# Nanobody mutations against a Streptomyces RelE/ParE family toxin

The target, a type II toxin-antitoxin system RelE/ParE family toxin from Streptomyces: MTATAPGYTHVFSVEARAEYQGLSPQDRALVDMAVGLLEKDPYPDKGTAPEGPDARRAFINGDLSLRYGVHRHHLVIAEINGRADRDFLFGSDR

The starting nanobody, numbered sequentially along the chain: QVQLVESGGGLVQAGGSLRLSCAASGATFRIGIMTWFRQAPGKEREFVAAVYVERGETTYLPSVKGRFTISRDNAKNTVYLQMSSLKPEDTAVYYCGGLGWSRTDSYELELYWGQGTQVTVSS

Modelled complex:
């Protein structure tokens, strides 16, 4: 993990850290790249971070996803869901 | 959308050098990271290097650090992988990748892959 320029500093929740450690090396690299983009600009289409506590999701190829939110100067990674978890994420009311 | 085309692969002797190129076309303004992965026969695709478009920050797989250099030509939407001190274990298909935000959904990242270019390092 490399110190970054201005933007946000990420932190993993306990759950997200455990999920991250269980990923394949390829998927960890994809997550690292996605977190790097989010640290610099978590909401590129809006120009500003959303207000309030609601988390957002970022999907990579529709299979790997991050649930995250911005709190002050931190990018909080709340969940990391792999390809095996996709049906759980979308299937609860579907 | 975004198309990525790799070139520069080939056969080279151990200790040699090779420069890979990846030309991006289409809606490239959405790409925030350009990357190289590689895949050897019977192995999973492995991260090699990445460059962040906006500030030029780079990252490398530890086993290639000091031997490989990723760089970007801002004017041409082209990323390069300069490979030196090549070893037989570097033999793989090298894939260029681009990661960026979806134009229509700020919550989706799109990952684009090229078709790959073969690098073979002989002893």
């Amino acid at each position: 993990m490399t110190a970054t320029a201005p933007g946000y500093t990420h932190v993993f929740s306990v759950e997200a850290r455990a999920e991250y450690q269980g990923l394949s090396p390829q998927d960890r690299a994809l997550v690292d790249m996605a977190v790097g983009l989010l640290e610099k600009d978590p909401y590129p289409d809006k120009g500003t971070a959303p207000e309030g506590p609601d988390a957002r999701r970022a999907f990579i190829n529709g299979d790997l996803s991050l649930r995250y939110g911005v709190h002050r100067h931190h990018l909080v990674i709340a969940e990391i869901n792999g390809r095996a978890d996709r049906d759980f994420l979308f299937g609860s009311d579907r | 959308q975004v198309q990525l085309v790799e070139s520069g692969g080939g056969l080279v002797q151990a200790g040699g050098s090779l420069r890979l190129s990846c030309a991006a076309s289409g809606a490239t303004f959405r790409i925030g990271i350009m990357t190289w992965f590689r895949q050897a026969p019977g192995k999973e695709r492995e991260f090699v290097a990445a460059v962040y478009v906006e500030r030029g920050e780079t990252t490398y797989l530890p086993s290639v650090k000091g031997r490989f250099t990723i760089s970007r030509d801002n004017a041409k939407n082209t990323v390069y992988l300069q490979m030196s001190s090549l070893k037989p274990e570097d033999t793989a298909v090298y894939y260029c990748g681009g990661l960026g935000w979806s134009r229509t959904d700020s919550y989706e990242l799109e990952l684009y892959w090229g078709q790959g270019t073969q690098v073979t390092v002989s002893s």

All structures and binding effects here come from predicted complexes and their interface scores, not from measurement.

## W101E/Y107G/L109W

What follows from three CDR3 mutations in the starting design, the first template?

The variant is predicted to destabilize the complex severely. In the template, W101 rests against target L38 and P44, Y107 hydrogen-bonds to target R56, and L109 meets target A34 and I60. The variant cannot be placed reliably, and no single mutation can be blamed.

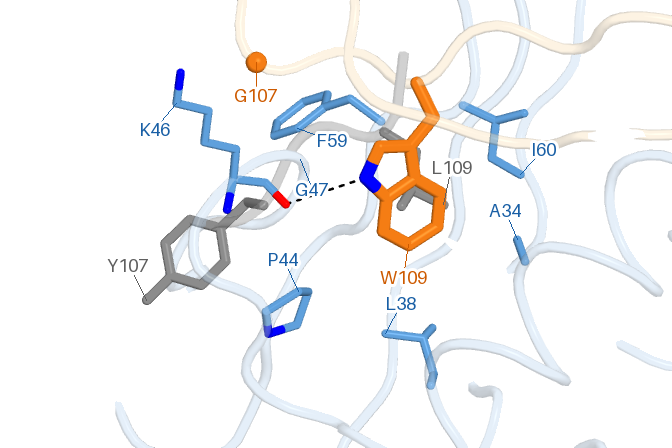
L109W and Y107G near target A34, F59 and I60, with old side chains gray, new ones orange and target residues blue. Here and below, any dashes link polar atoms that lie close in one sampled model; the text goes by what most predictions agree on, which may be fewer bonds.

## I33V

Does it matter if this CDR1 side chain loses one carbon?

I33V is predicted to strengthen binding and becomes the template. Valine keeps isoleucine's nonpolar contacts with target M33 and L37. Elsewhere, binder R55 is no longer close to the like-charged target K40, while Y107 loses its hydrogen bond to target R56. Reduced repulsion may contribute to the gain.

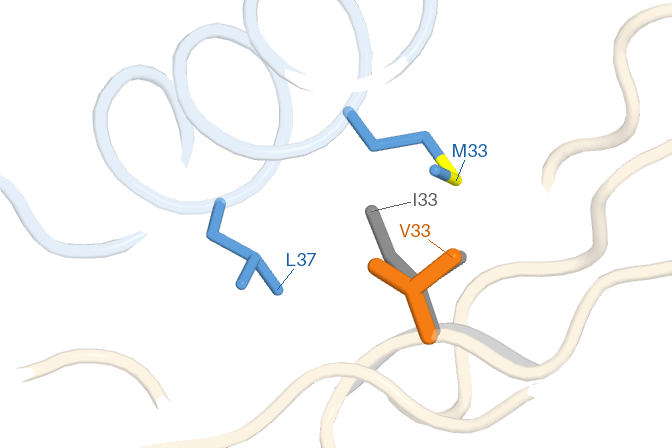
I33V beside target M33 and L37.

## L109Y

How does tyrosine fare in place of this CDR3 leucine?

It is far inferior by the score. L109 lies against target A34 and I60, and its backbone hydrogen-bonds to that of target F59 and N61. With tyrosine, no dependable binding mode emerges, perhaps because this template cannot accommodate the ring.

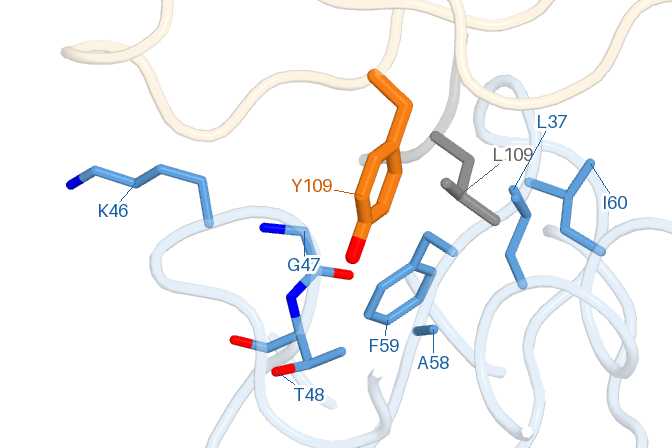
L109Y, overlaid on the earlier pose, near target L37, F59 and I60.

## Y52P/W101Y/E108F

What if a CDR2 proline accompanies two aromatic substitutions in CDR3?

Binding is predicted to weaken greatly, and the pose becomes uncertain. Y52 covers target G36, L37 and K40 and hydrogen-bonds to the target's M33 backbone, which proline's side chain cannot do. W101 meets target L38 and P44, whereas E108 only grazes target F59. Losing Y52 is a plausible cause, though it is not isolated here.

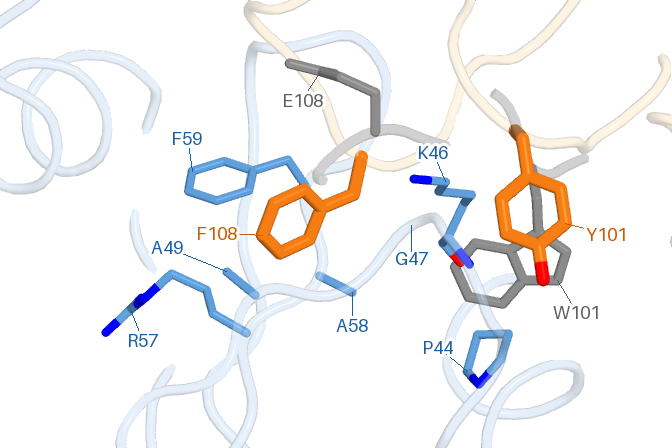
E108F and W101Y, overlaid on the earlier pose, near target P44, K46 and F59.

## L99Q

What does a polar side chain do at CDR3 position 99?

L99Q is predicted to destabilize the complex sharply, leaving no reliable pose. Leucine sits against target M33, A34 and L37, a nonpolar helix face that probably offers glutamine's amide little to hydrogen-bond with.

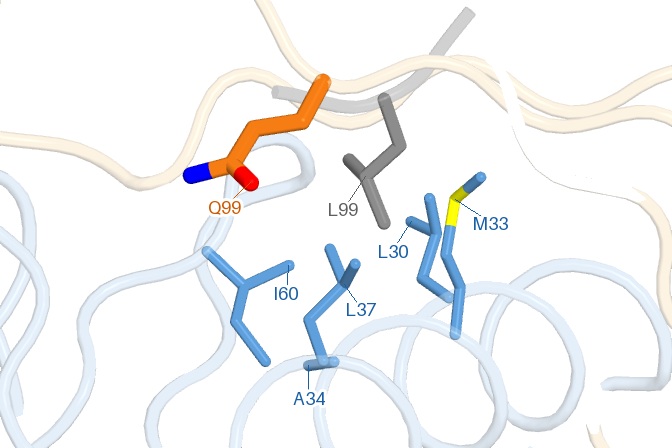
L99Q beside target M33, A34 and L37.

## E108Y

How does exchanging this CDR3 acid for an aromatic residue turn out?

The variant is inferior by the score and is set aside. Tyrosine lies against target F59, which glutamate only brushes, and binder Y107 gains contact with target G47. These added contacts do not explain the decline.

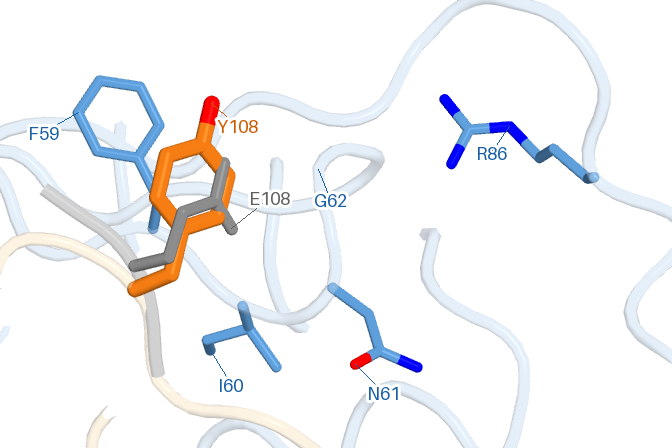
E108Y near target F59, N61 and G62.

## R55D/L109Y/L111I

What happens when L109Y comes with a CDR2 charge reversal and another CDR3 mutation?

Together they are predicted to stabilize the complex, giving a new template. R55 touches target P6, whereas D55 forms a salt bridge with target K40. Y109 keeps leucine's contacts and backbone bonds and also reaches target L37, G47 and A58. I111 retains target L30 and touches target N61, though without leucine's hydrogen bond.

Nearby, W101 shifts from target L38 and P44 to K46, L99 leaves target L37, and E108 bonds to the target's N61 backbone. Since L109Y alone fares badly, its effect evidently depends on one or both accompanying mutations.

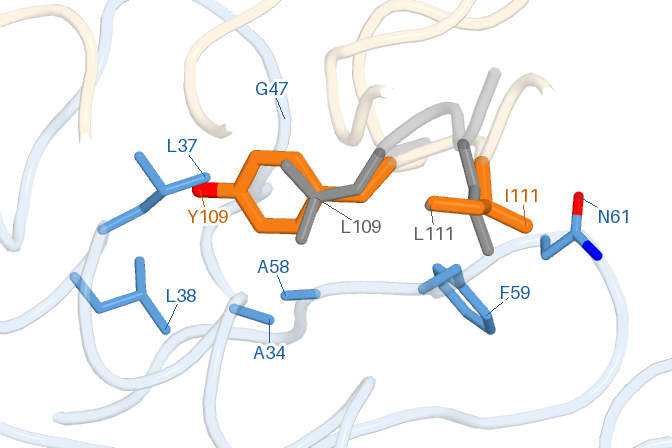
L109Y and L111I near target A34, L37, A58 and N61.

## L99I

Does swapping leucine for its isomer make a difference?

Yes, L99I is predicted to weaken binding considerably. Isoleucine keeps target M33 but loses A34, and binder Y109 loses target G47. Branching closer to the backbone probably fits this site less well, so hydrophobicity alone seems insufficient.

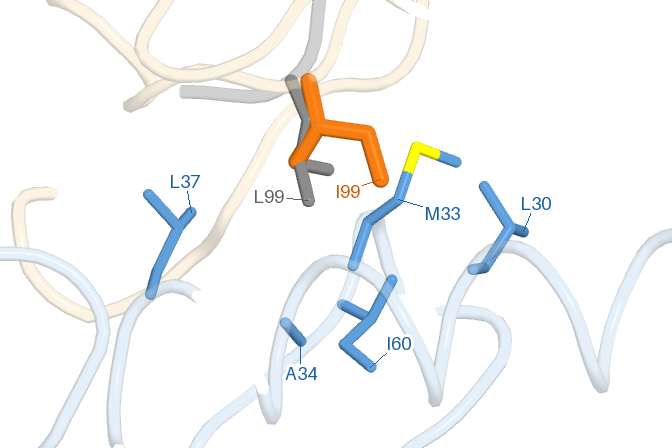
L99I beside target M33 and A34.

## G32P/Y107S/E108R

What comes of a CDR1 proline combined with serine and arginine in CDR3?

This variant is superior by the score and becomes the template. P32 rests against target L37, which glycine hardly reaches. S107 keeps tyrosine's contacts with target T48 and A49 and adds backbone pairing with target F59, while S106 pairs with the target's T48 backbone. R108 preserves glutamate's contact with target F59 and its bond to the G62 backbone, but gives up N61. Better backbone pairing may help, although no one mutation can take the credit.

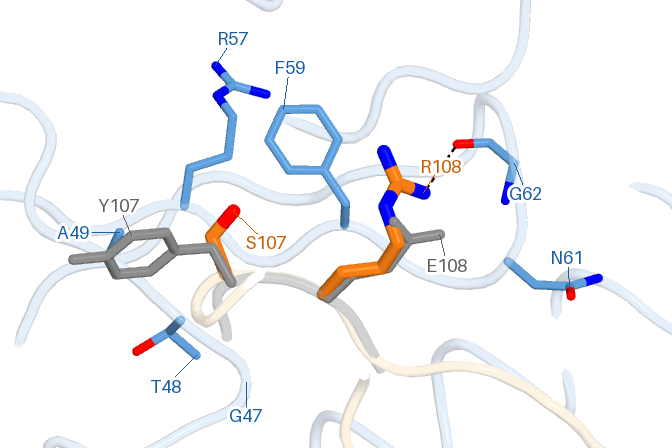
Y107S and E108R near target T48, A49, F59 and G62.

## E110K

What is the effect of reversing the charge at CDR3 position 110?

E110K is predicted to destabilize the complex markedly. Glutamate has no consistent target contact, and lysine only skims target N61. Binder S106 loses its backbone bond to target T48, and S107 loses target T48 and A49. The effect may be indirect, through loop shape or charge.

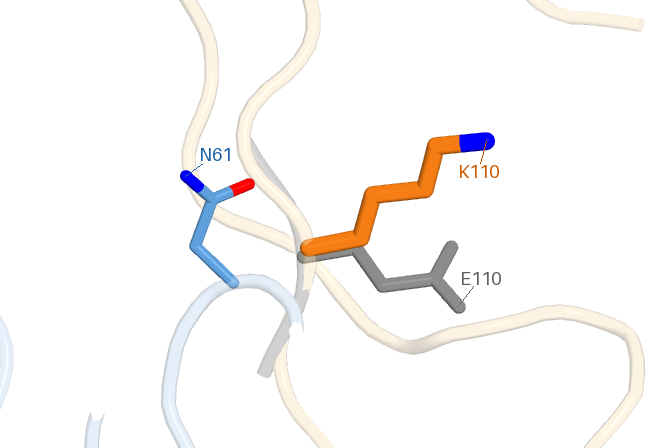
E110K beside target N61.

## W101I

How much does the CDR3 tryptophan's ring matter?

W101I is about level by the score, and the template stays. Isoleucine still touches target K46 but lacks tryptophan's hydrogen bond to its backbone. Binder S106 gains contact with target K46. The same S106 and S107 contacts vanish as with E110K, so their loss alone cannot explain that variant's decline.

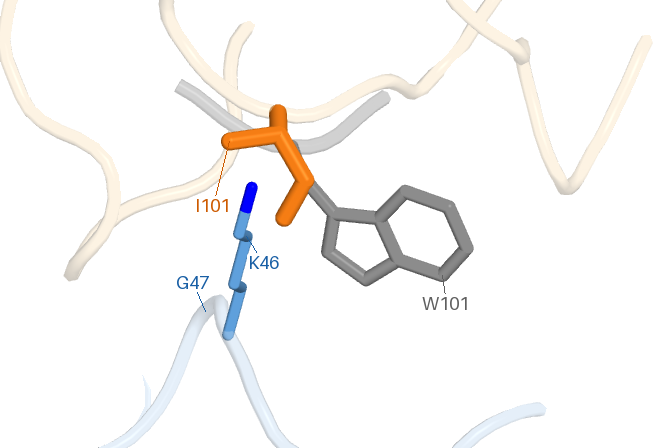
W101I near target K46 and G47.

## D55R/S106G/S107A

What if arginine returns to CDR2 while two CDR3 serines shrink?

Binding is predicted to weaken drastically, with no trustworthy pose. D55R removes a salt bridge to target K40 and introduces a like charge. The template's serines pair with the backbone of target G47, T48 and F59, and glycine could loosen that stretch. The effects cannot be separated.

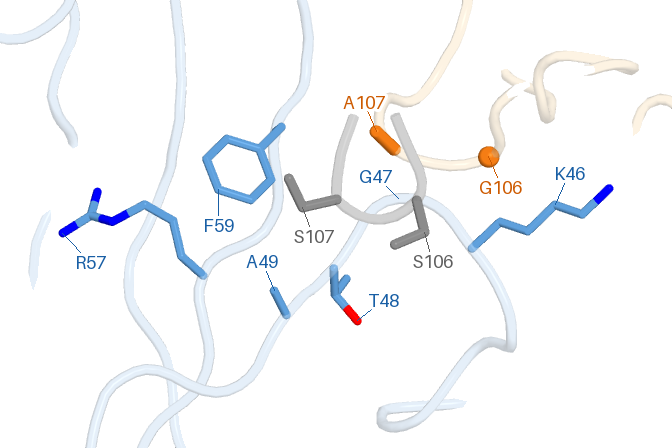
S107A and S106G near target G47, T48 and F59.

## Y52L/L99S/Y109F

How does the complex respond when both tyrosines lose their hydroxyls and L99 gains one?

The combination is far inferior by the score, and its placement is unresolved. Leucine lacks the ring that Y52 lays over target G36, L37 and K40, and serine is small and polar for target M33 and A34. Either could matter, as could altering Y109 beside target G47 and A58.

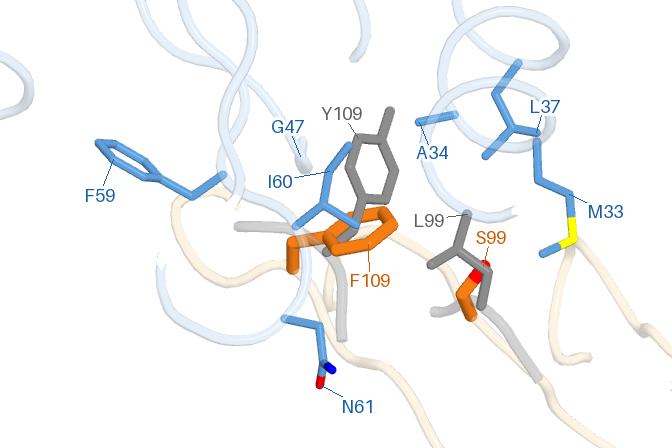
Y109F and L99S, overlaid on the earlier pose, near target M33, A34 and I60.

## Y52F/L99V/Y109F

And if both rings stay, with valine at position 99?

This variant is predicted to destabilize the complex substantially. F52 keeps its neighbors but loses the hydrogen bond to the target's M33 backbone. V99 loses target A34, as isoleucine does. F109 loses target G47, A58 and the backbone bond to N61. W101 gains target L37, L38 and P44, apparently without compensating, and S107 leaves target T48 and A49.

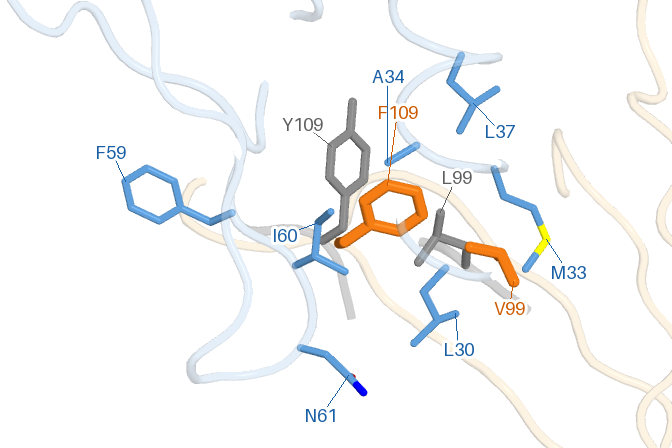
Y109F and L99V near target M33, A34, L37 and I60.

## E54R

What does a charge reversal do at CDR2 position 54?

E54R is predicted to leave binding essentially unchanged and is not kept. Neither side chain contacts the target consistently, which probably explains the tolerance, although E110K shows that lacking contacts does not guarantee it.

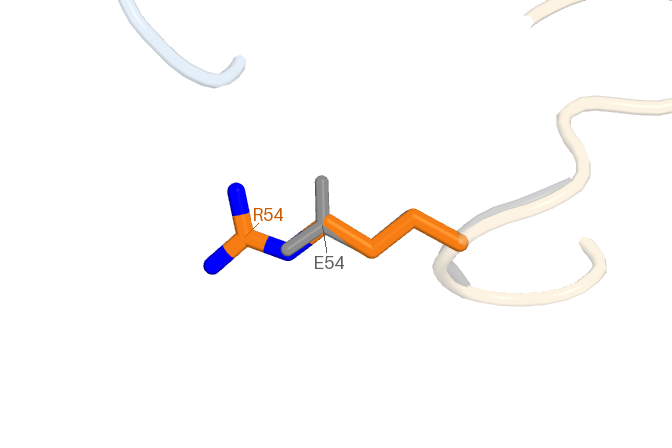
E54R, with no target residue close enough to be drawn.

## L99P/Y109A/I111V

What results from three smaller nonpolar residues in CDR3?

They are predicted to weaken binding severely, and no convincing pose remains. The original side chains cover target L30, M33, A34, L37 and I60. Shrinking them probably leaves gaps, and proline may also distort the loop's base.

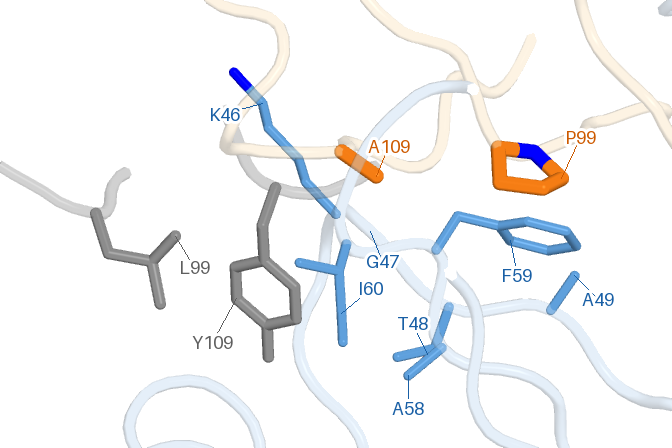
Y109A and L99P near target G47, A58, F59 and I60.

## V33K/A50V/S106L

How does a larger side chain in each CDR perform?

The variant is far inferior by the score and cannot be positioned with confidence. V33K puts a charge where valine meets nonpolar target M33 and L37. A50V may crowd that same methionine, and S106L adds bulk where the backbone pairs with target G47 and T48. Any of these could contribute.

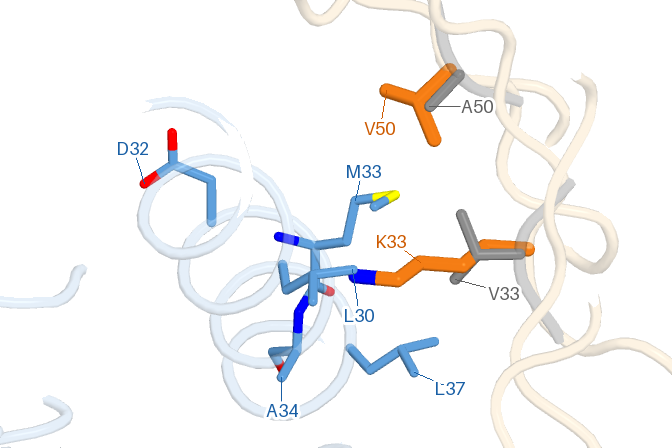
V33K and A50V, overlaid on the earlier pose, near target M33 and L37.

## L99Y/Y109F/I111V

What happens with tyrosine at position 99 and two conservative CDR3 mutations?

A large destabilization of the complex is predicted, with the pose undetermined. Tyrosine may be too bulky for leucine's place against target M33 and A34. The other mutations trim side chains that reach target G47 and L30, so the cause remains open.

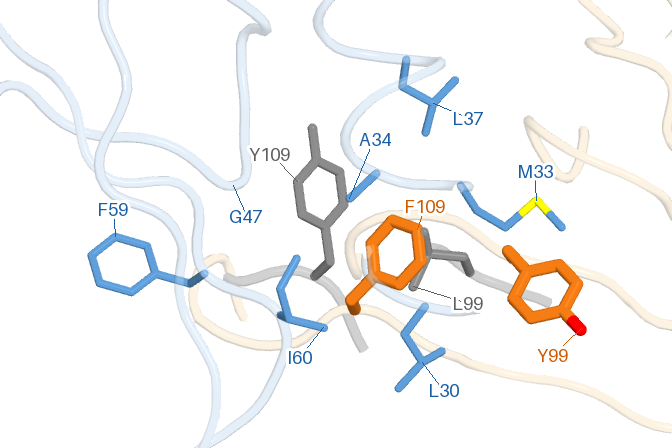
Y109F and L99Y near target M33, A34, L37 and I60.

## Y52T

How does threonine compare with the CDR2 tyrosine?

Y52T is predicted to weaken binding greatly, leaving no credible pose. Threonine retains a hydroxyl but is probably too short to bond to the target's M33 backbone or to cover target G36, L37 and K40.

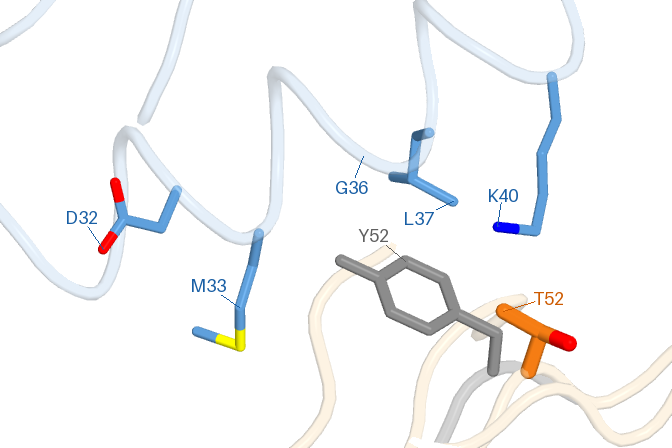
Y52T near target M33, G36, L37 and K40.

## What this target wants from a binder

The best design carries G32P/I33V/R55D/Y107S/E108R/L109Y/L111I. It is far superior to the start by the score, and its interface is predicted with confidence.

Its sequence: QVQLVESGGGLVQAGGSLRLSCAASGATFRIPVMTWFRQAPGKEREFVAAVYVEDGETTYLPSVKGRFTISRDNAKNTVYLQMSSLKPEDTAVYYCGGLGWSRTDSSRYEIYWGQGTQVTVSS

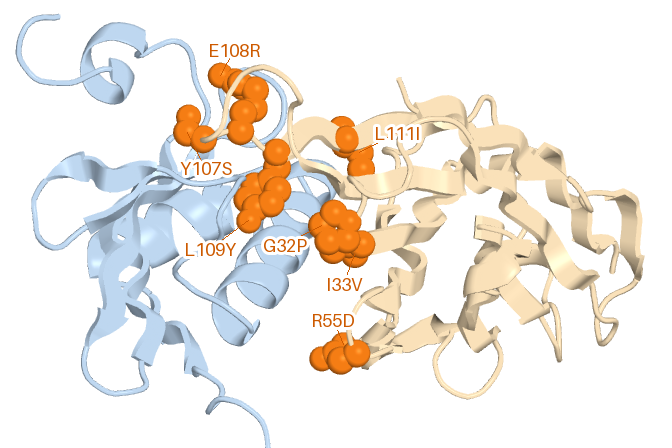
The final complex, with the target pale blue, the binder pale orange and side chains that differ from the start as orange spheres.

The predictions favor closely fitted, mostly nonpolar side chains against the target helix bearing L30, M33, A34 and L37. The binder supplies P32, V33, L99 and I111, supported by T35, A50 and framework F37 and F47. Y52 adds a ring and a hydrogen bond, and the acids D55 and E57 complement target K40.

They also favor backbone pairing of CDR3 residues 106 to 109 with target G47, T48, F59 and N61. Serines suit binder positions 106 and 107, with arginine at 108. Tyrosine at 109 spans the target's helix and strand, but is favored only alongside R55D/L111I.

Binder position 54 tolerates arginine, and 101 tolerates isoleucine. The predictions argue against replacing L99 or Y52, since every variant that does so fares far worse, and against E110K or E108Y. Positive charge facing target K40, or charge against its nonpolar helix face, also looks unfavorable, though that evidence comes from variants with several changes at once.